The surface covered by this minibinder lies on an RCK C-terminal domain-containing protein from Bacillus thuringiensis. It consists of one face of a helix, the neighboring strands and nearby loops, with aliphatic and aromatic side chains interspersed among lysines and glutamates. All structures and binding effects described here were computed, and none was measured.

Target sequence: MSIFLGLVEPKALETIEMVFKGITIECFKVKNKALAAEKTIGQLEIRKIYNVTVIAIIRENMKKLFNPGPELVIEEGDMLVVPVERNEVKKLINELLSNRGD

Starting binder sequence: DNALKILQGIMSKDKGEKIVKKLLKIVDEYKGEKPELRKIEKKLRKLYKLAKTVDPYSRRGLDVAVDIIVVANEIKKILSQ

The two are predicted to dock like this:
Amino acid sequence: MSIFLGLVEPKALETIEMVFKGITIECFKVKNKALAAEKTIGQLEIRKIYNVTVIAIIRENMKKLFNPGPELVIEEGDMLVVPVERNEVKKLINELLSNRGD
Amino acid sequence: DNALKILQGIMSKDKGEKIVKKLLKIVDEYKGEKPELRKIEKKLRKLYKLAKTVDPYSRRGLDVAVDIIVVANEIKKILSQ
């Protein structure tokens, strides 16, 4: 693999996205002191404000929660699995998942 | 809802197996340059066996689908370093 071609890593990443039929599915961790911690999905209005659906949550103990409802409480250290449009996920990360106290 | 359809769609008909095969090919291509991918290769080989047998509409199928997504994101992160 040659860096001067500049093609291999971008092509590998593109191939990974294409195996999911063009849907970008990202995984984001709820960082320490993030706004989302200890709030429900419904309280954060994630679908309404950010136009994304959380399709799964993975707890730090590795428990998986599929298709979580609006009543599910998000915890620090959770990994959110979301199908995303690029701009919408940046807003979600910055406002809800990023560290707020550091 | 739409979340379950996405997860089930990943696993429907041999798609899950085919996805893992393609991820294994990528990992094999880059594991010499990125040694972290050797651990990922082991995860993918376990997922390949599961994807061959799991019912995509079962809870086990949802579990495998999420694991495939997570591993795919791990590969993307390693390749982006």
């Amino acid at each position: 693999m040659s860096i001067f071609l500049g093609l291999v890593e971008p092509k590998a990443l593109e191939t990974i996205e294409m195996v999911f039929k063009g849907i970008t599915i990202e995984c984001f961790k709820v960082k320490n002191k993030a706004l989302a911690a200890e709030k429900t999905i419904g309280q954060l209005e994630i679908r309404k404000i950010y136009n994304v659906t959380v399709i799964a949550i993975i707890r730090e103990n590795m428990k998986k929660l599929f298709n979580p409802g609006p009543e599910l409480v998000i915890e620090e250290g959770d990994m959110l699995v979301v199908p995303v449009e690029r701009n919408e996920v940046k807003k979600l990360i910055n406002e809800l998942l990023s560290n707020r106290g550091d | 809802d739409n979340a379950l359809k996405i997860l089930q769609g990943i696993m429907s008909k041999d798609k899950g197996e085919k996805i893992v095969k393609k991820l294994l090919k990528i990992v094999d291509e880059y594991k010499g340059e990125k040694p972290e991918l050797r651990k990922i290769e082991k995860k993918l080989r376990k997922l390949y066996k599961l994807a061959k047998t799991v019912d995509p509409y079962s809870r086990r199928g949802l579990d495998v689908a999420v694991d495939i997504i997570v591993v795919a994101n791990e590969i993307k992160k390693i390749l982006s370093q």

The binder presented its first, second and fourth helices to this surface. Each mutant was made from the best design so far, called the reference, and compared with it. The starting design was the initial reference.

The first mutant combined V66A and D67G, and its modelled interaction was much weaker. In the binder's fourth helix, Val66 had packed against the target's Ile58, Lys64 and Phe66, while Asp67 formed a salt bridge with that lysine. The mutant could not be placed on the target with confidence. Alanine fills less space than valine, and glycine both removes the charge and favors helices poorly, so either edit could have been responsible.

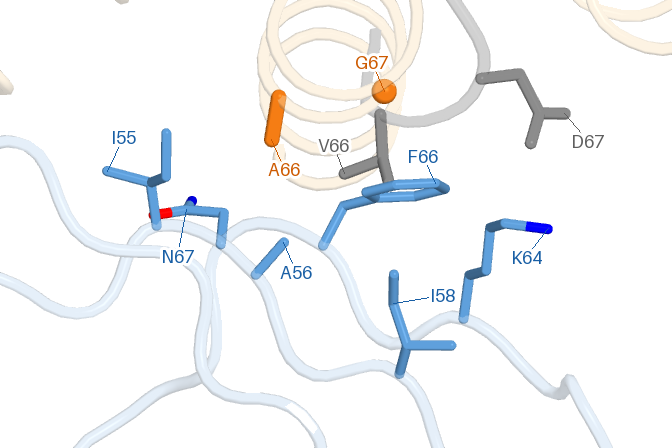
V66A and D67G near target Ile58, Lys64 and Phe66, with old side chains in gray, new ones in orange and target residues in blue. The close-ups each come from a single predicted structure, whose polar contacts are dashed; the discussion ignores those that don't recur across predictions.

Together, E29R and Y30R in the second helix were predicted to destabilize the complex greatly. Binder Tyr30 had lain against the target's Val8 and Ala12 and hydrogen-bonded to the Val8 backbone. Arg30 kept the Ala12 contact and formed a salt bridge with target Glu9, but let go of Val8. Position 29 contributed little contact in either form. The new ion pair was apparently a poor exchange for the ring and its hydrogen bond.

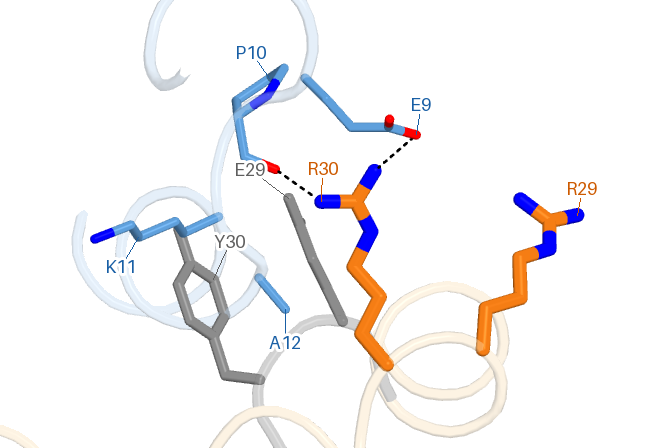
Y30R and E29R near target Glu9 and Ala12, with the old binder laid onto the new pose.

When Y30R was paired with I68Y, the modelled interaction became weaker. Here the binder's Arg30 touched target Val8 but made no backbone hydrogen bond. In the fourth helix, Ile68 had packed against the target's Phe20, a contact that the bulkier tyrosine did not keep. Binder Ile19 also lost touch with Phe20, suggesting looser packing around that ring.

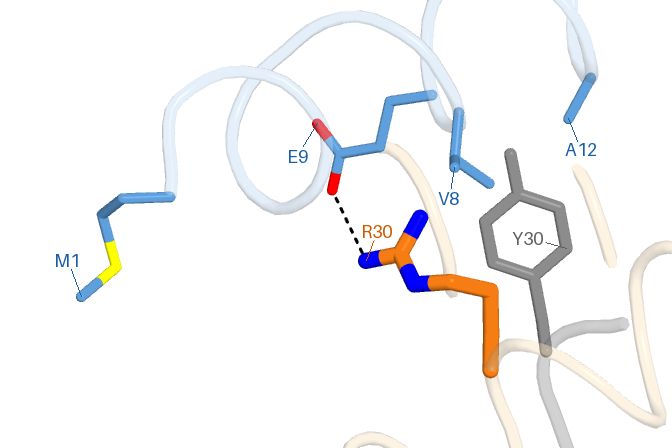
Y30R beside target Val8, Glu9 and Ala12.

The L4H and E33Y mutant also had a weaker modelled interaction. Leu4, in the binder's first helix, had rested on target Asn67, whereas histidine found no lasting contact. Tyr33 removed a negative charge close to target Glu9 but gained no partner. Farther away, binder Ile19 and Ile69 both lost contact with target Phe20, which may have outweighed any relief of repulsion.

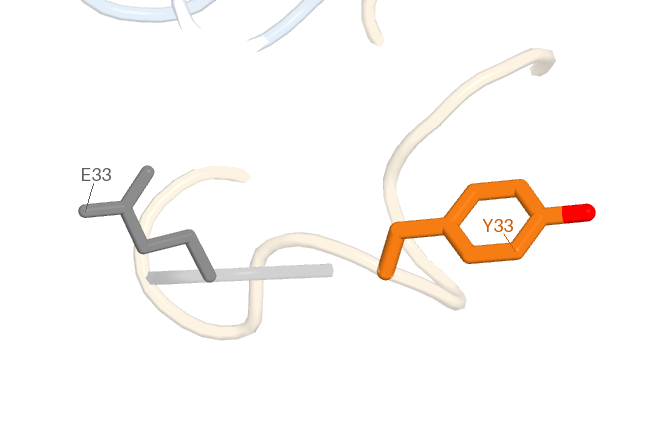
E33Y, with the old binder laid onto the new pose and no target residue near enough to draw.

With Y30M and D63L, the predicted stability of the complex fell sharply. Binder Met30 touched target Glu9 in place of Val8 and Ala12, and had no hydroxyl to offer the backbone. In the fourth helix, Leu63 packed against the target's Lys64 and Phe66 but gave up the salt bridge from Asp63 to Lys64. Both edits thus traded a polar interaction for nonpolar contact.

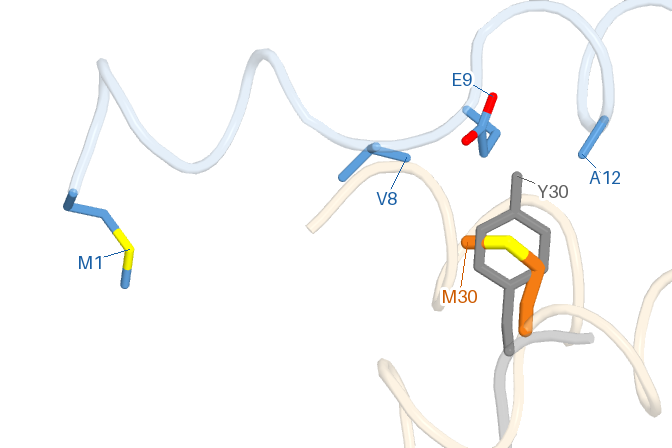
Y30M beside target Val8, Glu9 and Ala12.

Y30L with I69K made the modelled interaction much weaker, and no reliable pose emerged. Besides removing the binder's tyrosine, this mutant replaced an isoleucine that had nestled among the target's Phe20, Ile25 and Val81. Burying a charged amine among such hydrocarbon side chains is usually costly, although its share of the loss could not be separated.

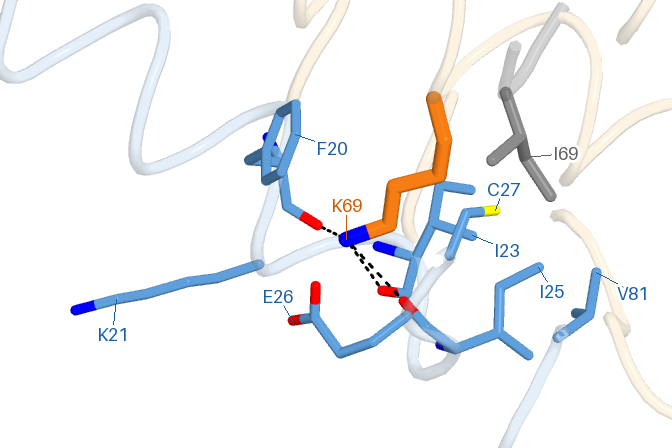
I69K near target Phe20, Ile25 and Val81.

The combination of K46E and D63S was predicted to stabilize the complex, and it became the reference. Binder Ser63 hydrogen-bonded to target Lys64 in place of the aspartate's salt bridge, and binder Val70 gained contact with target Met79. A small polar group may suffice here, since Asp67 also pairs with that lysine. Position 46, in the third helix, had no persistent target contact before or after, but an indirect contribution could not be excluded.

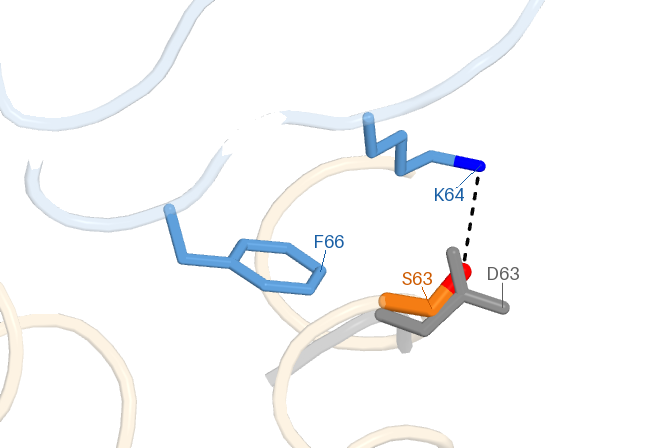
D63S beside target Lys64 and Phe66.

Introducing A3I and N73Q greatly weakened the modelled interaction and left the pose uncertain. Ala3, in the binder's first helix, had fitted against target Ile55 and Asn67, where a branched side chain might be crowded. Asn73, in the fourth helix, had hydrogen-bonded to the target backbone at Ile25 and Cys27. Glutamine carries the same amide one carbon farther out, which could spoil the geometry of those bonds.

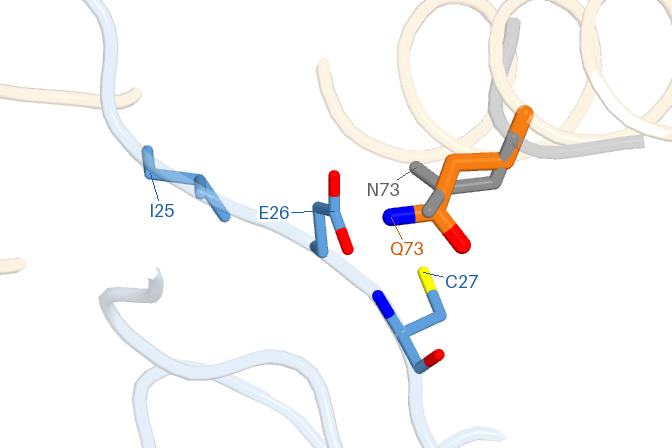
N73Q beside target Ile25, Glu26 and Cys27.

A mutant carrying L4K and E29D was predicted to destabilize the complex severely. Like histidine before it, lysine at binder position 4 lost the leucine's packing against target Asn67. Position 29 had no lasting target contact with either acid, and binder Lys34 gained a salt bridge with target Glu9. These modest contact changes did not fully explain so large a loss.

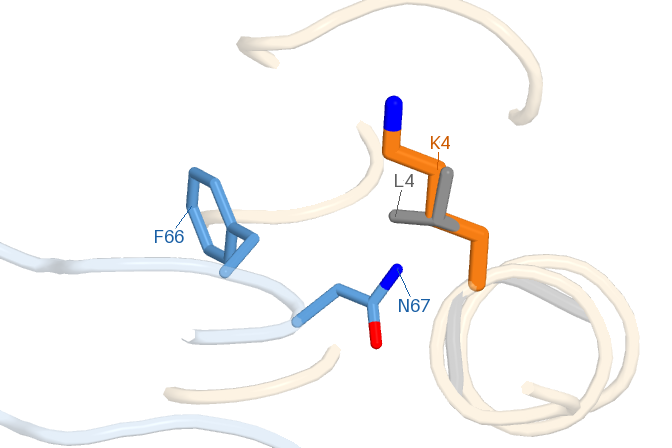
L4K near target Phe66 and Asn67.

For L4Q and R59V, the modelled interaction was weaker. Glutamine was another polar replacement for binder Leu4 that failed to hold target Asn67. Arg59, in the fourth helix, had packed on target Phe66 and hydrogen-bonded to the Lys64 backbone, whereas the short valine only grazed Phe66. Both sites lost contact, leaving their separate costs unresolved.

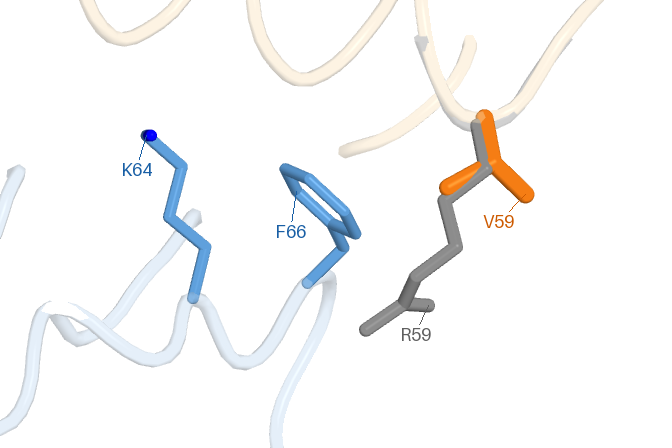
R59V near target Lys64 and Phe66.

V66M and K76Y together brought a large loss of predicted stability, with no dependable pose. Methionine is longer and more flexible than binder Val66 and may have fitted poorly against target Ile58, Lys64 and Phe66. Farther along the same helix, Lys76 had packed against target Leu13 and Ile16 while pairing with Glu26. Tyrosine could supply nonpolar surface there, but no positive charge.

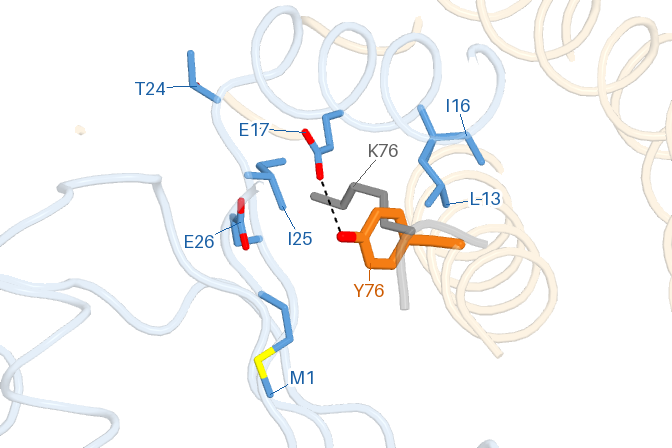
K76Y near target Leu13, Ile16, Glu17 and Glu26.

After I26V and Y30I, the modelled interaction was far weaker, and the binder's placement was again unreliable. Ile26, a turn from Tyr30 in the binder's second helix, had packed against the target's Thr15 and Ile16. Valine shortened that side chain, while isoleucine at position 30 lacked the tyrosine's reach and hydroxyl. Together they probably reduced the fit between the two helices.

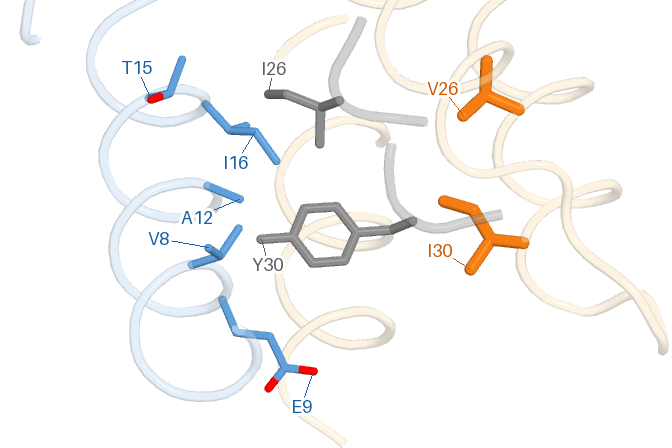
Y30I and I26V near target Val8, Ala12, Thr15 and Ile16, with the mutant laid onto the earlier design's pose.

Y30R, this time with A72G, was predicted to destabilize the complex. Binder Arg30 formed a salt bridge with target Glu9 but lost the tyrosine's packing and backbone hydrogen bond. In the fourth helix, Ala72 had touched target Phe20, while glycine merely brushed Ile16. Binder Ile19 lost Phe20 as well, suggesting that even the alanine's methyl group may help organize this cluster.

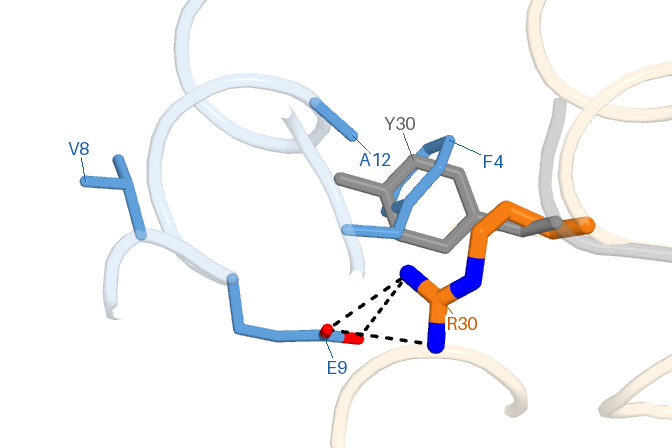
Y30R near target Val8, Glu9 and Ala12.

The edits L7V and K34R left the modelled interaction much weaker. Leu7, in the binder's first helix, had reached target Phe66, and the shorter valine did not. In the loop after the second helix, Arg34 packed against target Glu9, which the lysine had scarcely touched. The binder also shifted, with its Leu4 leaving target Asn67 and its Ile10 moving from target Phe20 to Ile25, so the disturbance extended beyond the edited sites.

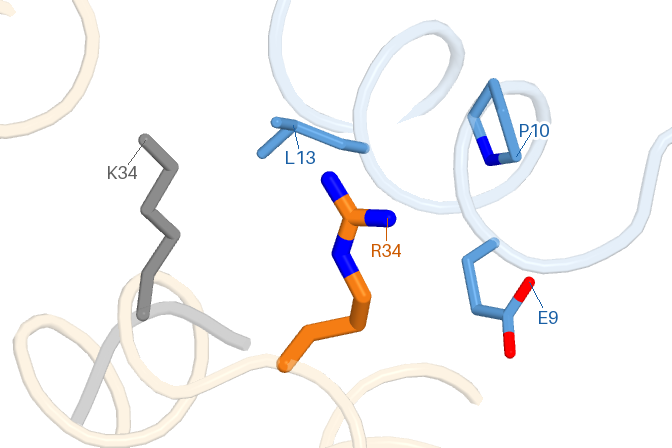
K34R near target Glu9, Pro10 and Leu13, with the old binder laid onto the new pose.

With D1S and K34F, the modelled interaction grew stronger, and this mutant became the reference. At the binder's N-terminus, Ser1 hydrogen-bonded to target Asn67, which the aspartate had only brushed. Phe34 packed against target Val8, adding a nonpolar contact beside that of Tyr30. Binder Lys76 also exchanged its packing on target Leu13 for a salt bridge with Glu17. Both edits turned marginal contacts into definite ones, so either or both could explain the gain.

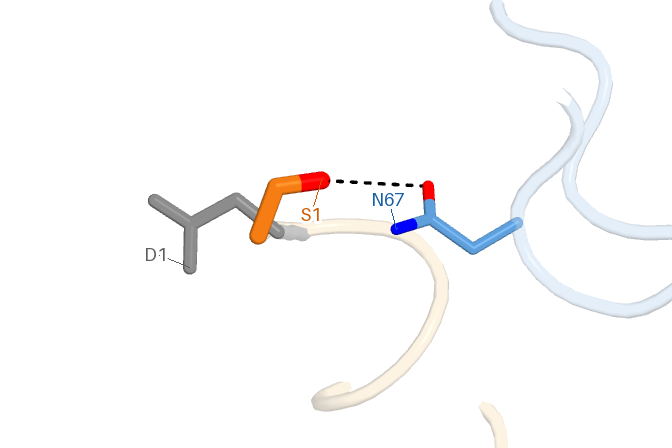
D1S beside target Asn67.

N2E combined with L62H was predicted to destabilize the complex greatly. Binder Asn2 had lacked a regular partner, whereas Glu2 formed a salt bridge with target Arg47 and a hydrogen bond with Thr53. His62, in the fourth helix, packed on target Phe66 as the leucine had. However, the pose shifted, and the binder lost the hydrogen bond from Tyr30 (by now to the target's Glu9 backbone), the packing of Phe34 on Val8 and the salt bridge from Lys76 to Glu17. The new contacts seemed to come at the expense of established ones.

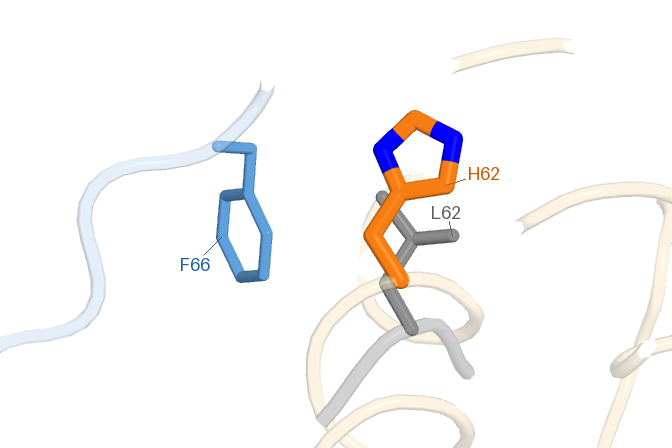
L62H beside target Phe66.

Pairing N2E with M11I likewise gave a much weaker modelled interaction. This time binder Glu2 only grazed target Arg47, and position 11, in the first helix, made no lasting target contact with either side chain. The pose again shifted, separating binder Leu4 from target Asn67 and binder Ile10 from target Phe20. The shared glutamate was a plausible cause of both shifts, though it was never tested alone.

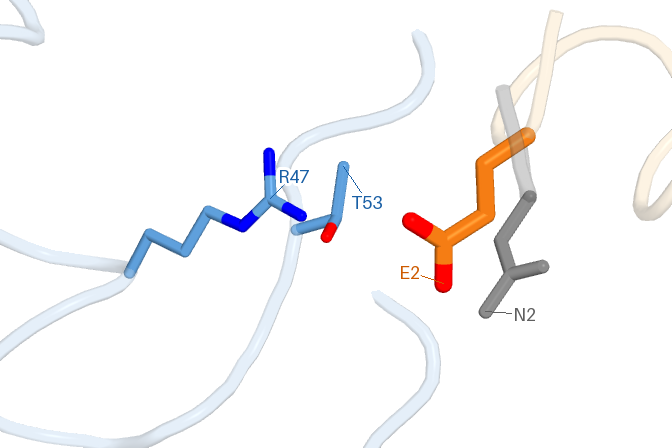
N2E near target Arg47 and Thr53.

The K15E and R59E mutant left the predicted stability essentially unchanged, and the reference was retained. Glu15, in the binder's second helix, packed against target Lys21 without forming a salt bridge, where Lys15 had made no consistent contact. Arg59 only skimmed the target's Lys64 and Phe66 in this reference, and glutamate still skimmed Phe66. Both positions appeared peripheral, although opposing effects could have cancelled.

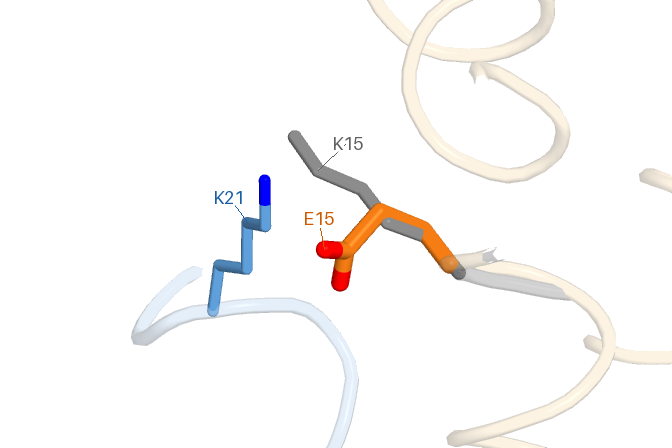
K15E beside target Lys21.

The best design overall carried K46E, D63S, D1S and K34F. Its modelled interaction was much stronger than that of the starting design, and its interface was predicted with confidence.

Final binder sequence: SNALKILQGIMSKDKGEKIVKKLLKIVDEYKGEFPELRKIEKKLRELYKLAKTVDPYSRRGLSVAVDIIVVANEIKKILSQ

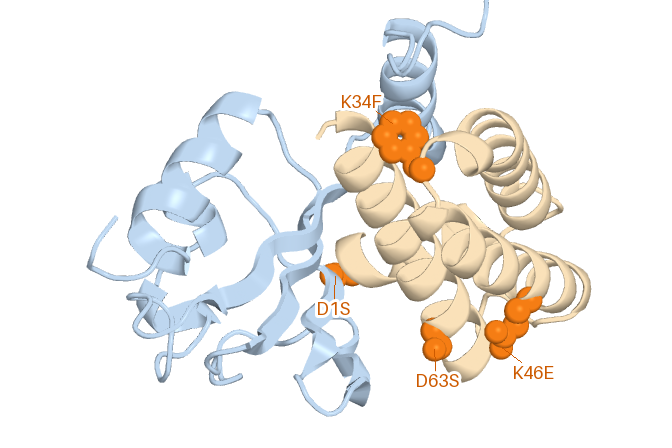
The final complex, with the target in pale blue, the binder in pale orange and side chains that differ from the start as orange spheres.

Because edits were always made in pairs, the preferences at individual positions remain inferences. The predictions favored a nonpolar center, with binder Ile10, Ile19, Ile68, Ile69 and Ala72 around target Phe20, and binder Ile26 and Ile75 against target Ile16. Beside it, they favored binder Leu7, Leu62 and Val66 against target Phe66, and the small Ala3 and nonpolar Leu4 against target Asn67. At the target's Val8 they favored aromatic side chains, namely Phe34 and especially Tyr30, which combined packing with a backbone hydrogen bond and was replaced only in mutants with weaker modelled interactions.

The favored polar groups each had a partner on the target: binder Ser1 with Asn67, Ser63 and Asp67 with Lys64, Asn73 with the backbone of Ile25 and Cys27, and Lys76 with Glu17 and Glu26. The predictions argued against charged or bulky groups among the side chains surrounding target Phe20, glycine in the fourth helix, polar replacements for binder Leu4, and changes in the size of binder Val66 or Asn73. They also disfavored new salt bridges at the edge of the site when these came with a loss of existing packing and backbone hydrogen bonds.